Client: A tyrosine flanked by arginines and a leucine marks the site on my target, an HTH MerR-type domain-containing protein from Actinomycetes.

The target sequence is: MLIGELAQRTGVATRLLRYYEEQGLLHPHRDGNGYRSYPASAVATVARIRELLAAGLNTDDIALLMPCAEEAGPVQACEMSVRVMAERTADLERRIADLDRQRSELAAQLGASLAHAGGQPVPDLK

My starting minibinder, 89 residues long, is: GPEDFLEALAKTKFTPEEKKKLIDSMQKIADLMAKGNLTAEEFKEISDADDIIEEIAKRKGIKEEDLEGMQEVIEDPELFDTAMKYINQ

Modelled complex:
């Protein structure tokens, strides 16, 4: 199918599909007229890309993961996907910890300001 | 192609607000695509920038087929500079 049909079937703008190609996530071939041509499986591939982006993966992660995810192999192919997801999860845990520290410091500063103004204990803000 | 997009820009008169939005949106896409390794948030930024460009293009009568060349303009520094000059005229 051409890029216009893929866009219609996925609800993804044609320019965004070209951005996925530029990032190595889609691999169309050129037909006899030089147009981008996509297999029927490209609809599922685009849906998978959107799911993995929504899960917090970056395009480099998705590019490494896609061969495992497309084949859905139970053995060697799935080991790569487990490593990529585990590494991304660990990175997210570190970012959450950093944000939590920032939140706690601001809450303490707010509490000091409120205690100065009113003399009341500061609530724990979440 | 890219010449169709550039010709559409050269023929169009933009308001000062439209010029700023077009330049900022096209610059955002260029910067993010050059950075690579994009997050979901960064793809949303690209999508939002594309929506702004499409809205302005529709309002100014620029046809969708003329926008097909925009990605090539964004990816080529010389074509990008030409587009910026045409928007600012």
């Amino acid at each position: 199918m051409l890029i216009g049909e893929l866009a219609q079937r996925t609800g993804v703008a044609t320019r965004l599909l070209r951005y996925y190609e530029e990032q190595g996530l889609l691999h169309p071939h050129r037909d006899g007229n030089g147009y981008r041509s996509y297999p029927a499986s490209a609809v599922a591939t685009v849906a998978r890309i959107r799911e993995l982006l929504a899960a917090g993966l970056n395009t480099d992660d998705i590019a490494l993961l896609m061969p495992c995810a497309e084949e859905a192999g139970p053995v060697q192919a799935c080991e790569m996907s487990v490593r990529v997801m585990a590494e991304r999860t660990a990175d997210l845990e570190r970012r959450i910890a950093d944000l939590d520290r920032q939140r706690s410091e601001l809450a303490a500063q707010l509490g000091a300001s409120l205690a100065h103004a009113g003399g009341q204990p500061v609530p724990d803000l979440k | 192609g890219p010449e169709d997009f550039l010709e559409a820009l050269a023929k169009t008169k933009f308001t000062p607000e439209e010029k700023k939005k077009l330049i900022d949106s096209m610059q955002k896409i260029a910067d993010l695509m050059a950075k690579g390794n994009l997050t979901a948030e960064e793809f949303k930024e690209i999508s939002d920038a594309d929506d702004i460009i499409e809205e302005i293009a529709k309002r100014k009568g620029i046809k969708e087929e003329d926008l097909e060349g925009m990605q090539e303009v964004i990816e080529d520094p010389e074509l990008f500079d030409t587009a910026m000059k045409y928007i600012n005229q």

How do they fit together?

Consultant: That tyrosine is target Y19, met by binder I29, M33, I46 and Q71. Binder F43 lies against target L16, Y20, L53 and T59, while binder D50 and E54 form salt bridges with target R15. All structures and binding outcomes here are computed, not measured. Each round is compared with the parent sequence, meaning the best design so far.

Client: What happens with N37Y/Q71E?

Consultant: It scores far below the parent sequence. Binder loop residue N37 hydrogen-bonds to the backbone of target D60, and Q71 in helix 4 rests against target R18 and Y19. A bulky ring may not fit the loop, but the variant has no reliable docked structure to confirm that.

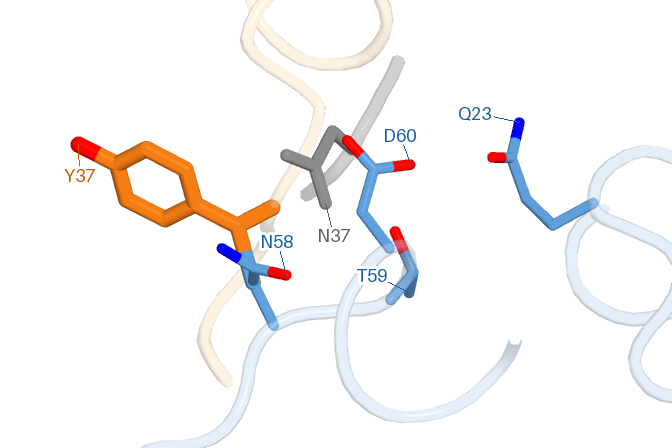
N37Y near target Q23, T59 and D60, with the old side chain gray, the new one orange and target residues blue. Here and below, any dashes link polar atoms that lie close in one sampled model; the discussion ignores those that don't recur across predictions.

Client: And M33A/E54R?

Consultant: That is expected to hurt badly. In the parent sequence, M33 in helix 2 covers target Y19 and E22, and E54 in helix 3 pairs with target R15. The new arrangement is uncertain, but alanine would offer less nonpolar surface, and arginine would face another positive charge.

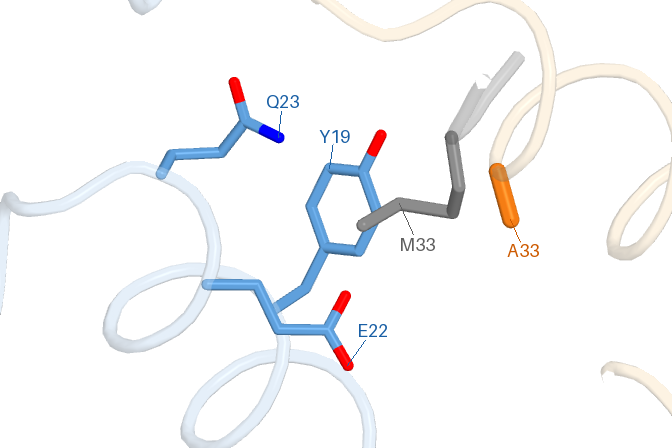
M33A beside target Y19, E22 and Q23.

Client: How does I74T/E75S fare?

Consultant: It outperforms the starting design in silico and becomes the parent sequence. In helix 4, binder E75 sits near target E22, acid against acid, whereas S75 hydrogen-bonds to it. Binder I74 only grazes target Y19, and T74 has no consistent partner. Relief of repulsion is a plausible reason, although the two changes arrive together.

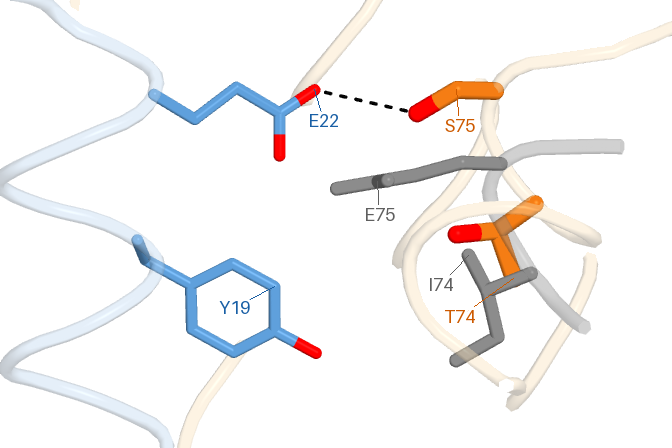
I74T/E75S with target Y19 and E22.

Client: What about L38F/M70S?

Consultant: This variant is expected to be a weaker binder. Binder loop residue 38 keeps its contact with target Q23 and its backbone hydrogen bonds to target T59. In helix 4, S70 gains a hydrogen bond to target R15, which methionine only skims. Binder M33 loses touch with target Q23, so the larger ring may disturb its neighbours.

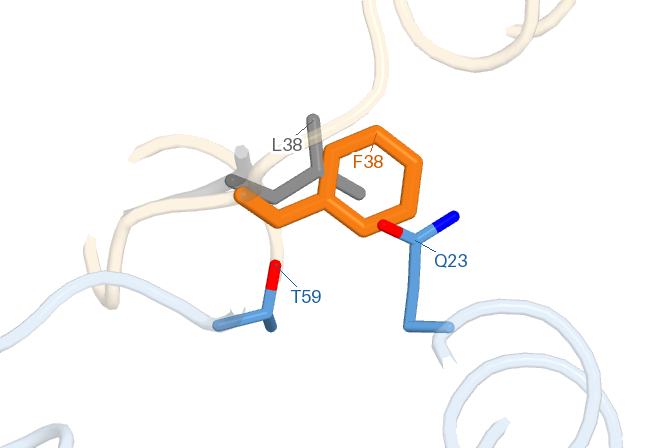
L38F next to target Q23 and T59.

Client: What does I29M/M33F do?

Consultant: It is predicted to destabilize the complex greatly. In helix 2, position 29 trades target Y19 for a faint contact with target R15. Binder F33 keeps target Y19 but lacks methionine's contacts with target E22 and Q23. Binder N37, L38 and I46 also lose contacts, suggesting that packing around the tyrosine is upset.

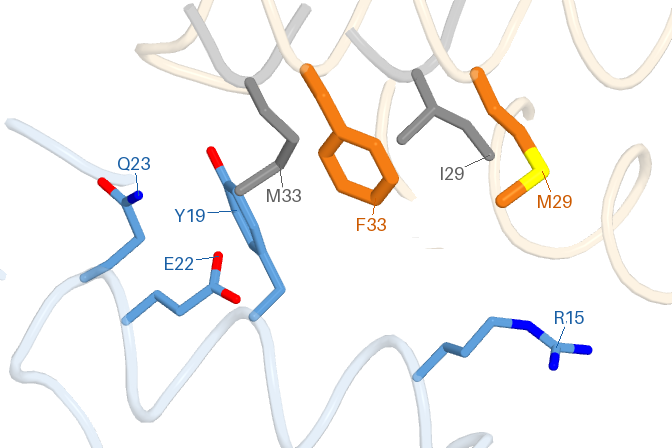
I29M/M33F among target R15, Y19, E22 and Q23.

Client: And the pairing M33F/L38F?

Consultant: It underperforms heavily in silico. Both new rings settle against target Y19 and give up target Q23, while binder I29 loses its contact with that tyrosine and binder D50 loses a hydrogen bond to it. M33F now features in two large losses, hinting that flexible methionine fits better, though it is never changed alone.

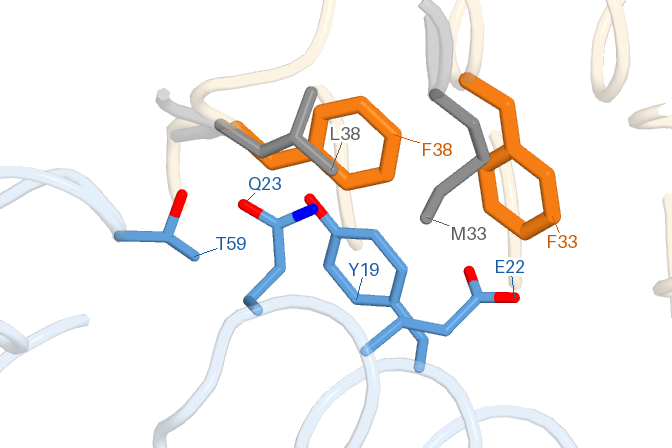
M33F/L38F with target Y19, E22, Q23 and T59.

Client: Where does L38F/T74I land?

Consultant: It scores below the parent sequence. Binder F38 keeps leucine's partners, and the restored I74 finds no lasting contact. Elsewhere, binder M33 leaves target Q23, and binder Q71 and S75 lose hydrogen bonds to target R18 and E22, respectively. The recurring L38F seems a poor fit in these surroundings.

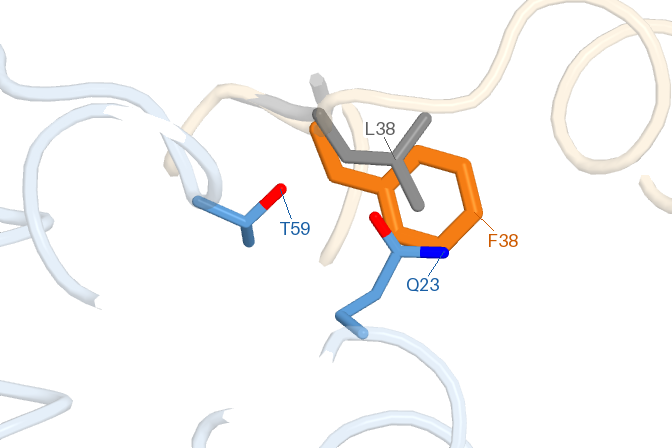
L38F alongside target Q23 and T59.

Client: What is predicted for L38K/F43S?

Consultant: It is expected to be a much weaker binder. Binder F43 in helix 3 covers the nonpolar patch around target L16 and L53, with binder L38 nearby against target Q23. No dependable structure emerges, but removing the ring while adding a charge may leave that patch poorly matched.

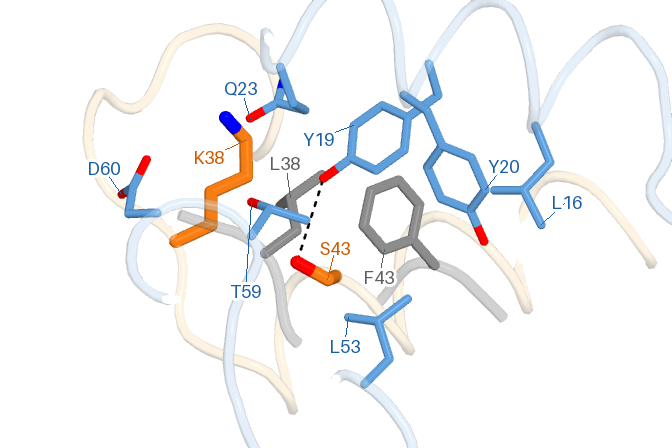
L38K/F43S amid target L16, Y19, Y20, Q23, L53 and T59.

Client: How about I46V/E68Q?

Consultant: It scores about level, so the parent sequence stays. Valine in helix 3 still reaches target Y19, and position 68 in helix 4 bonds to target R18 through its backbone, which glutamine preserves. Binder E64 gains a salt bridge to target R15 as binder S75 loses its bond to target E22, so that bond may be dispensable.

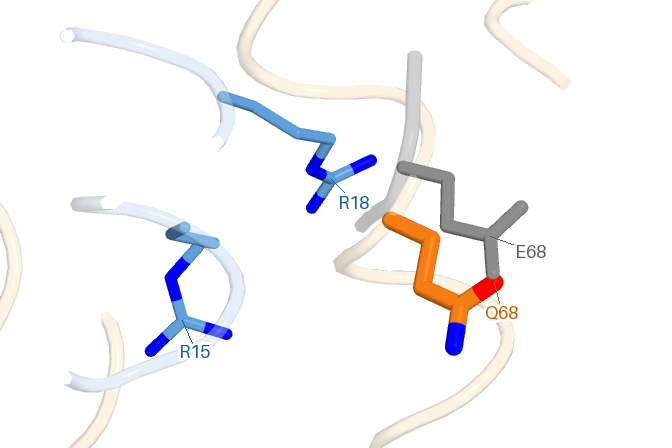
E68Q near target R15 and R18.

Client: What comes of A40Y/D50T?

Consultant: The pair is predicted to destabilize the complex severely. In helix 3, A40 fits against target L53, and D50 both pairs with target R15 and hydrogen-bonds to target Y19. The variant cannot be placed reliably, but tyrosine may be too large, and threonine lacks the charge for a salt bridge.

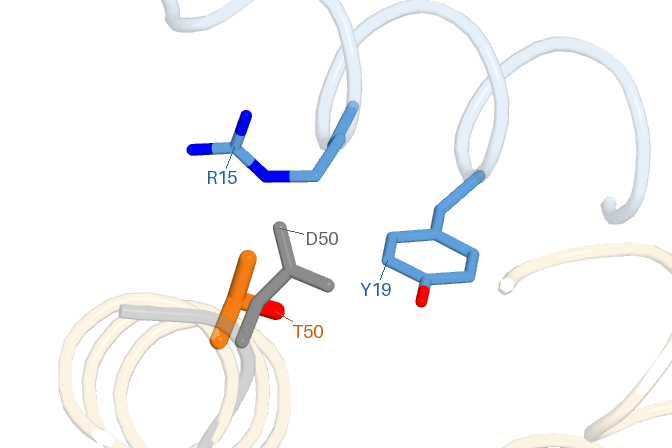
D50T beside target R15 and Y19.

Client: And A40K/I46S?

Consultant: It falls far below the parent sequence in silico. Nonpolar side chains facing target L53 and Y19 become charged and polar, respectively. Losing hydrophobic contact is a reasonable guess, with no trustworthy structure to show which change matters more.

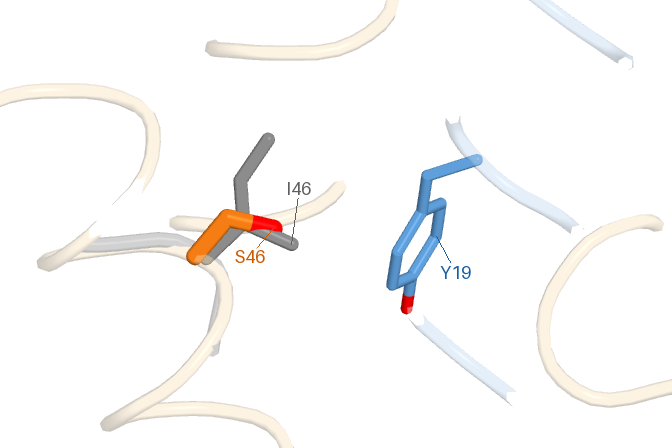
I46S near target Y19, with the variant overlaid on the parent's binding position.

Client: What does the round with L38K/E68A show?

Consultant: These changes are expected to hurt a great deal. Both positions keep their backbone bonds, and binder K38 even hydrogen-bonds to target Q23. However, binder M33 and N37 lose that glutamine, and binder S75 loses target E22. The contacts hardly explain so large a drop, though lysine's charge may be costly beside a nonpolar patch.

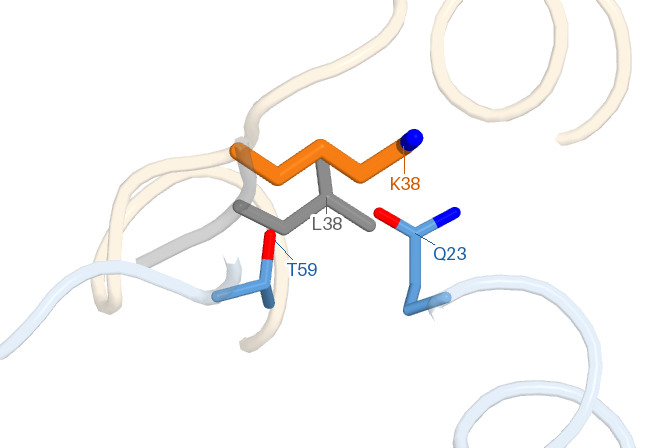
L38K with target Q23 and T59.

Client: How does G36A/E54K compare?

Consultant: It underperforms by a wide margin in silico. In the parent sequence, loop residue G36 only brushes target Q23, and E54 now only brushes target R15. Glycine may permit a turn that alanine resists, and lysine may repel the arginine, but the variant's placement is too uncertain to tell.

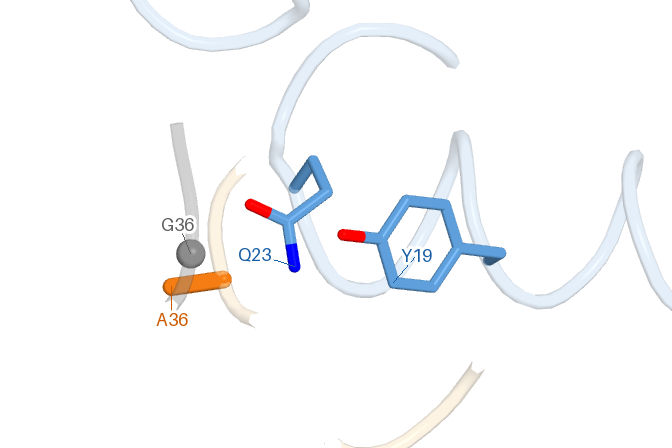
G36A near target Y19 and Q23.

Client: What about G36L/D50L?

Consultant: A far weaker binder is expected, with no clear docking arrangement. Leucine at binder position 50 can make neither the salt bridge to target R15 nor the hydrogen bond to target Y19. Replacing the loop glycine could add strain, so either change may be responsible.

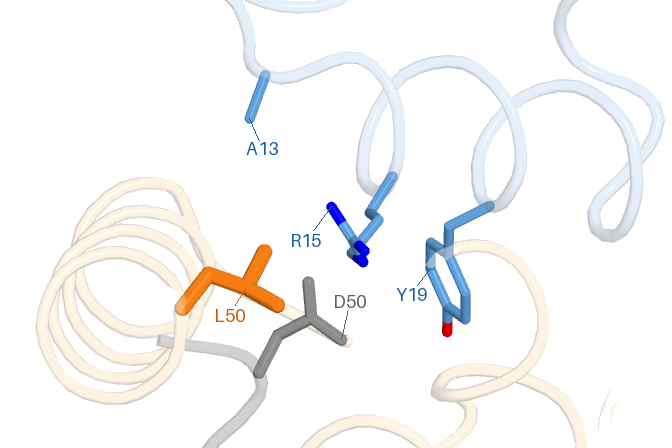
D50L among target A13, R15 and Y19.

Client: And F43N/E68L?

Consultant: It roughly ties with the parent sequence in silico and is not carried forward. Binder N43 keeps target L16 and hydrogen-bonds to target Y20, giving up the ring's other contacts, while binder L68 scarcely reaches target R18. The binder shifts, bringing its I29 and M33 onto target R15 and its N37 backbone to target Y19. The ring at 43 thus appears replaceable when the binder can resettle.

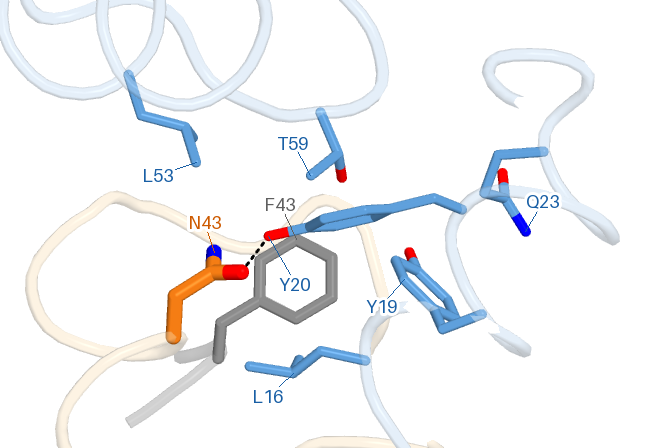
F43N amid target L16, Y19, Y20, L53 and T59.

Client: What happens with G36S/T39Y?

Consultant: It scores far lower than the parent sequence. Both loop residues start with only glancing contacts, G36 with target Q23 and T39 with target L53 and N58, and the variant has no convincing placement. Contacts explain little here. Every replacement of G36 accompanies a large loss, which suggests loop shape matters, though each has a companion change.

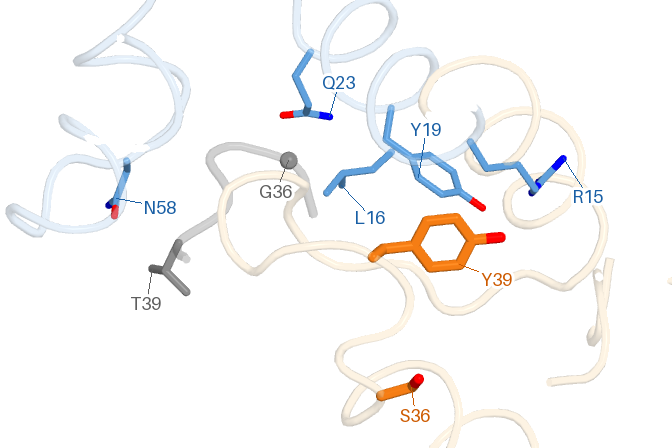
G36S/T39Y near target Y19, Q23 and N58, with the variant overlaid on the parent's binding position.

Client: How does L38F/F43V fare?

Consultant: It outperforms the parent sequence by a wide margin in silico and replaces it. Binder V43 keeps target L16 and L53, while binder F38 leaves target Q23 to lie against target L16, Y19 and T59, its backbone bonds intact. The binder shifts, gaining contacts also seen with F43N/E68L. Since L38F accompanies losses whenever F43 is present, the smaller valine probably makes room for the new ring, although F43V is never assessed alone.

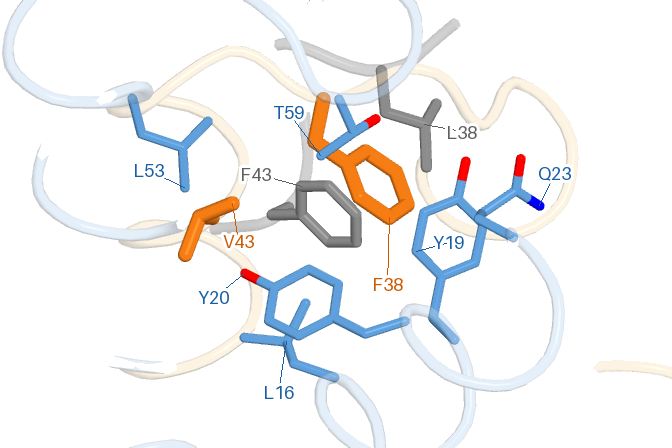
L38F/F43V with target L16, Y19, Y20, L53 and T59.

Client: Which design comes out best overall?

Consultant: The one carrying L38F/F43V/I74T/E75S, which scores far above the start and has a confidently predicted interface.

Its sequence is: GPEDFLEALAKTKFTPEEKKKLIDSMQKIADLMAKGNFTAEEVKEISDADDIIEEIAKRKGIKEEDLEGMQEVTSDPELFDTAMKYINQ

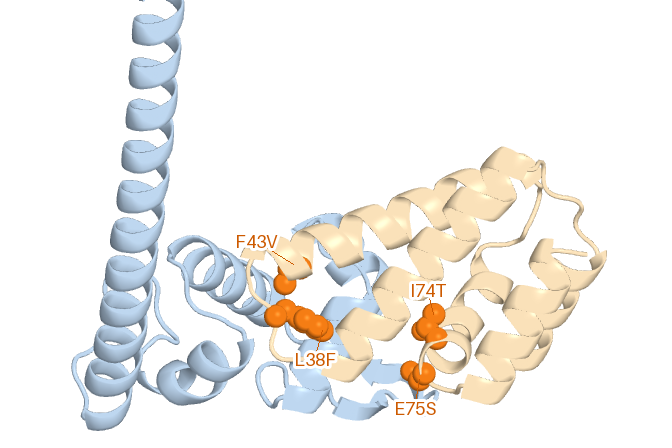
The whole final complex, with the target pale blue, the binder pale orange and side chains that differ from the start as orange spheres.

Client: So what does this target want from a binder?

Consultant: The predictions favor well-fitted nonpolar cover over target L16, Y19 and L53. On the binder, that means a ring at 38 paired with a small side chain at 43, supported by A40, I46 and flexible M33. They also favor keeping the loop's G36 and N37, with N37 bonding to target D60 and the backbone of 38 to target T59.

Around that core, the target's arginines take acidic or polar partners. In the final model, target R15 pairs with binder D50, hydrogen-bonds to binder T74 and rests against binder I29 and M33, while target R18 bonds to binder Q71. A neutral residue at binder 75 appears preferable to an acid.

Because the changes come in pairs, the cautions are inferences. The predictions disfavor binders with rings at both 38 and 43, phenylalanine at 33, bulk at 40, positive charge at 38 or 54, or the loss of G36 or D50.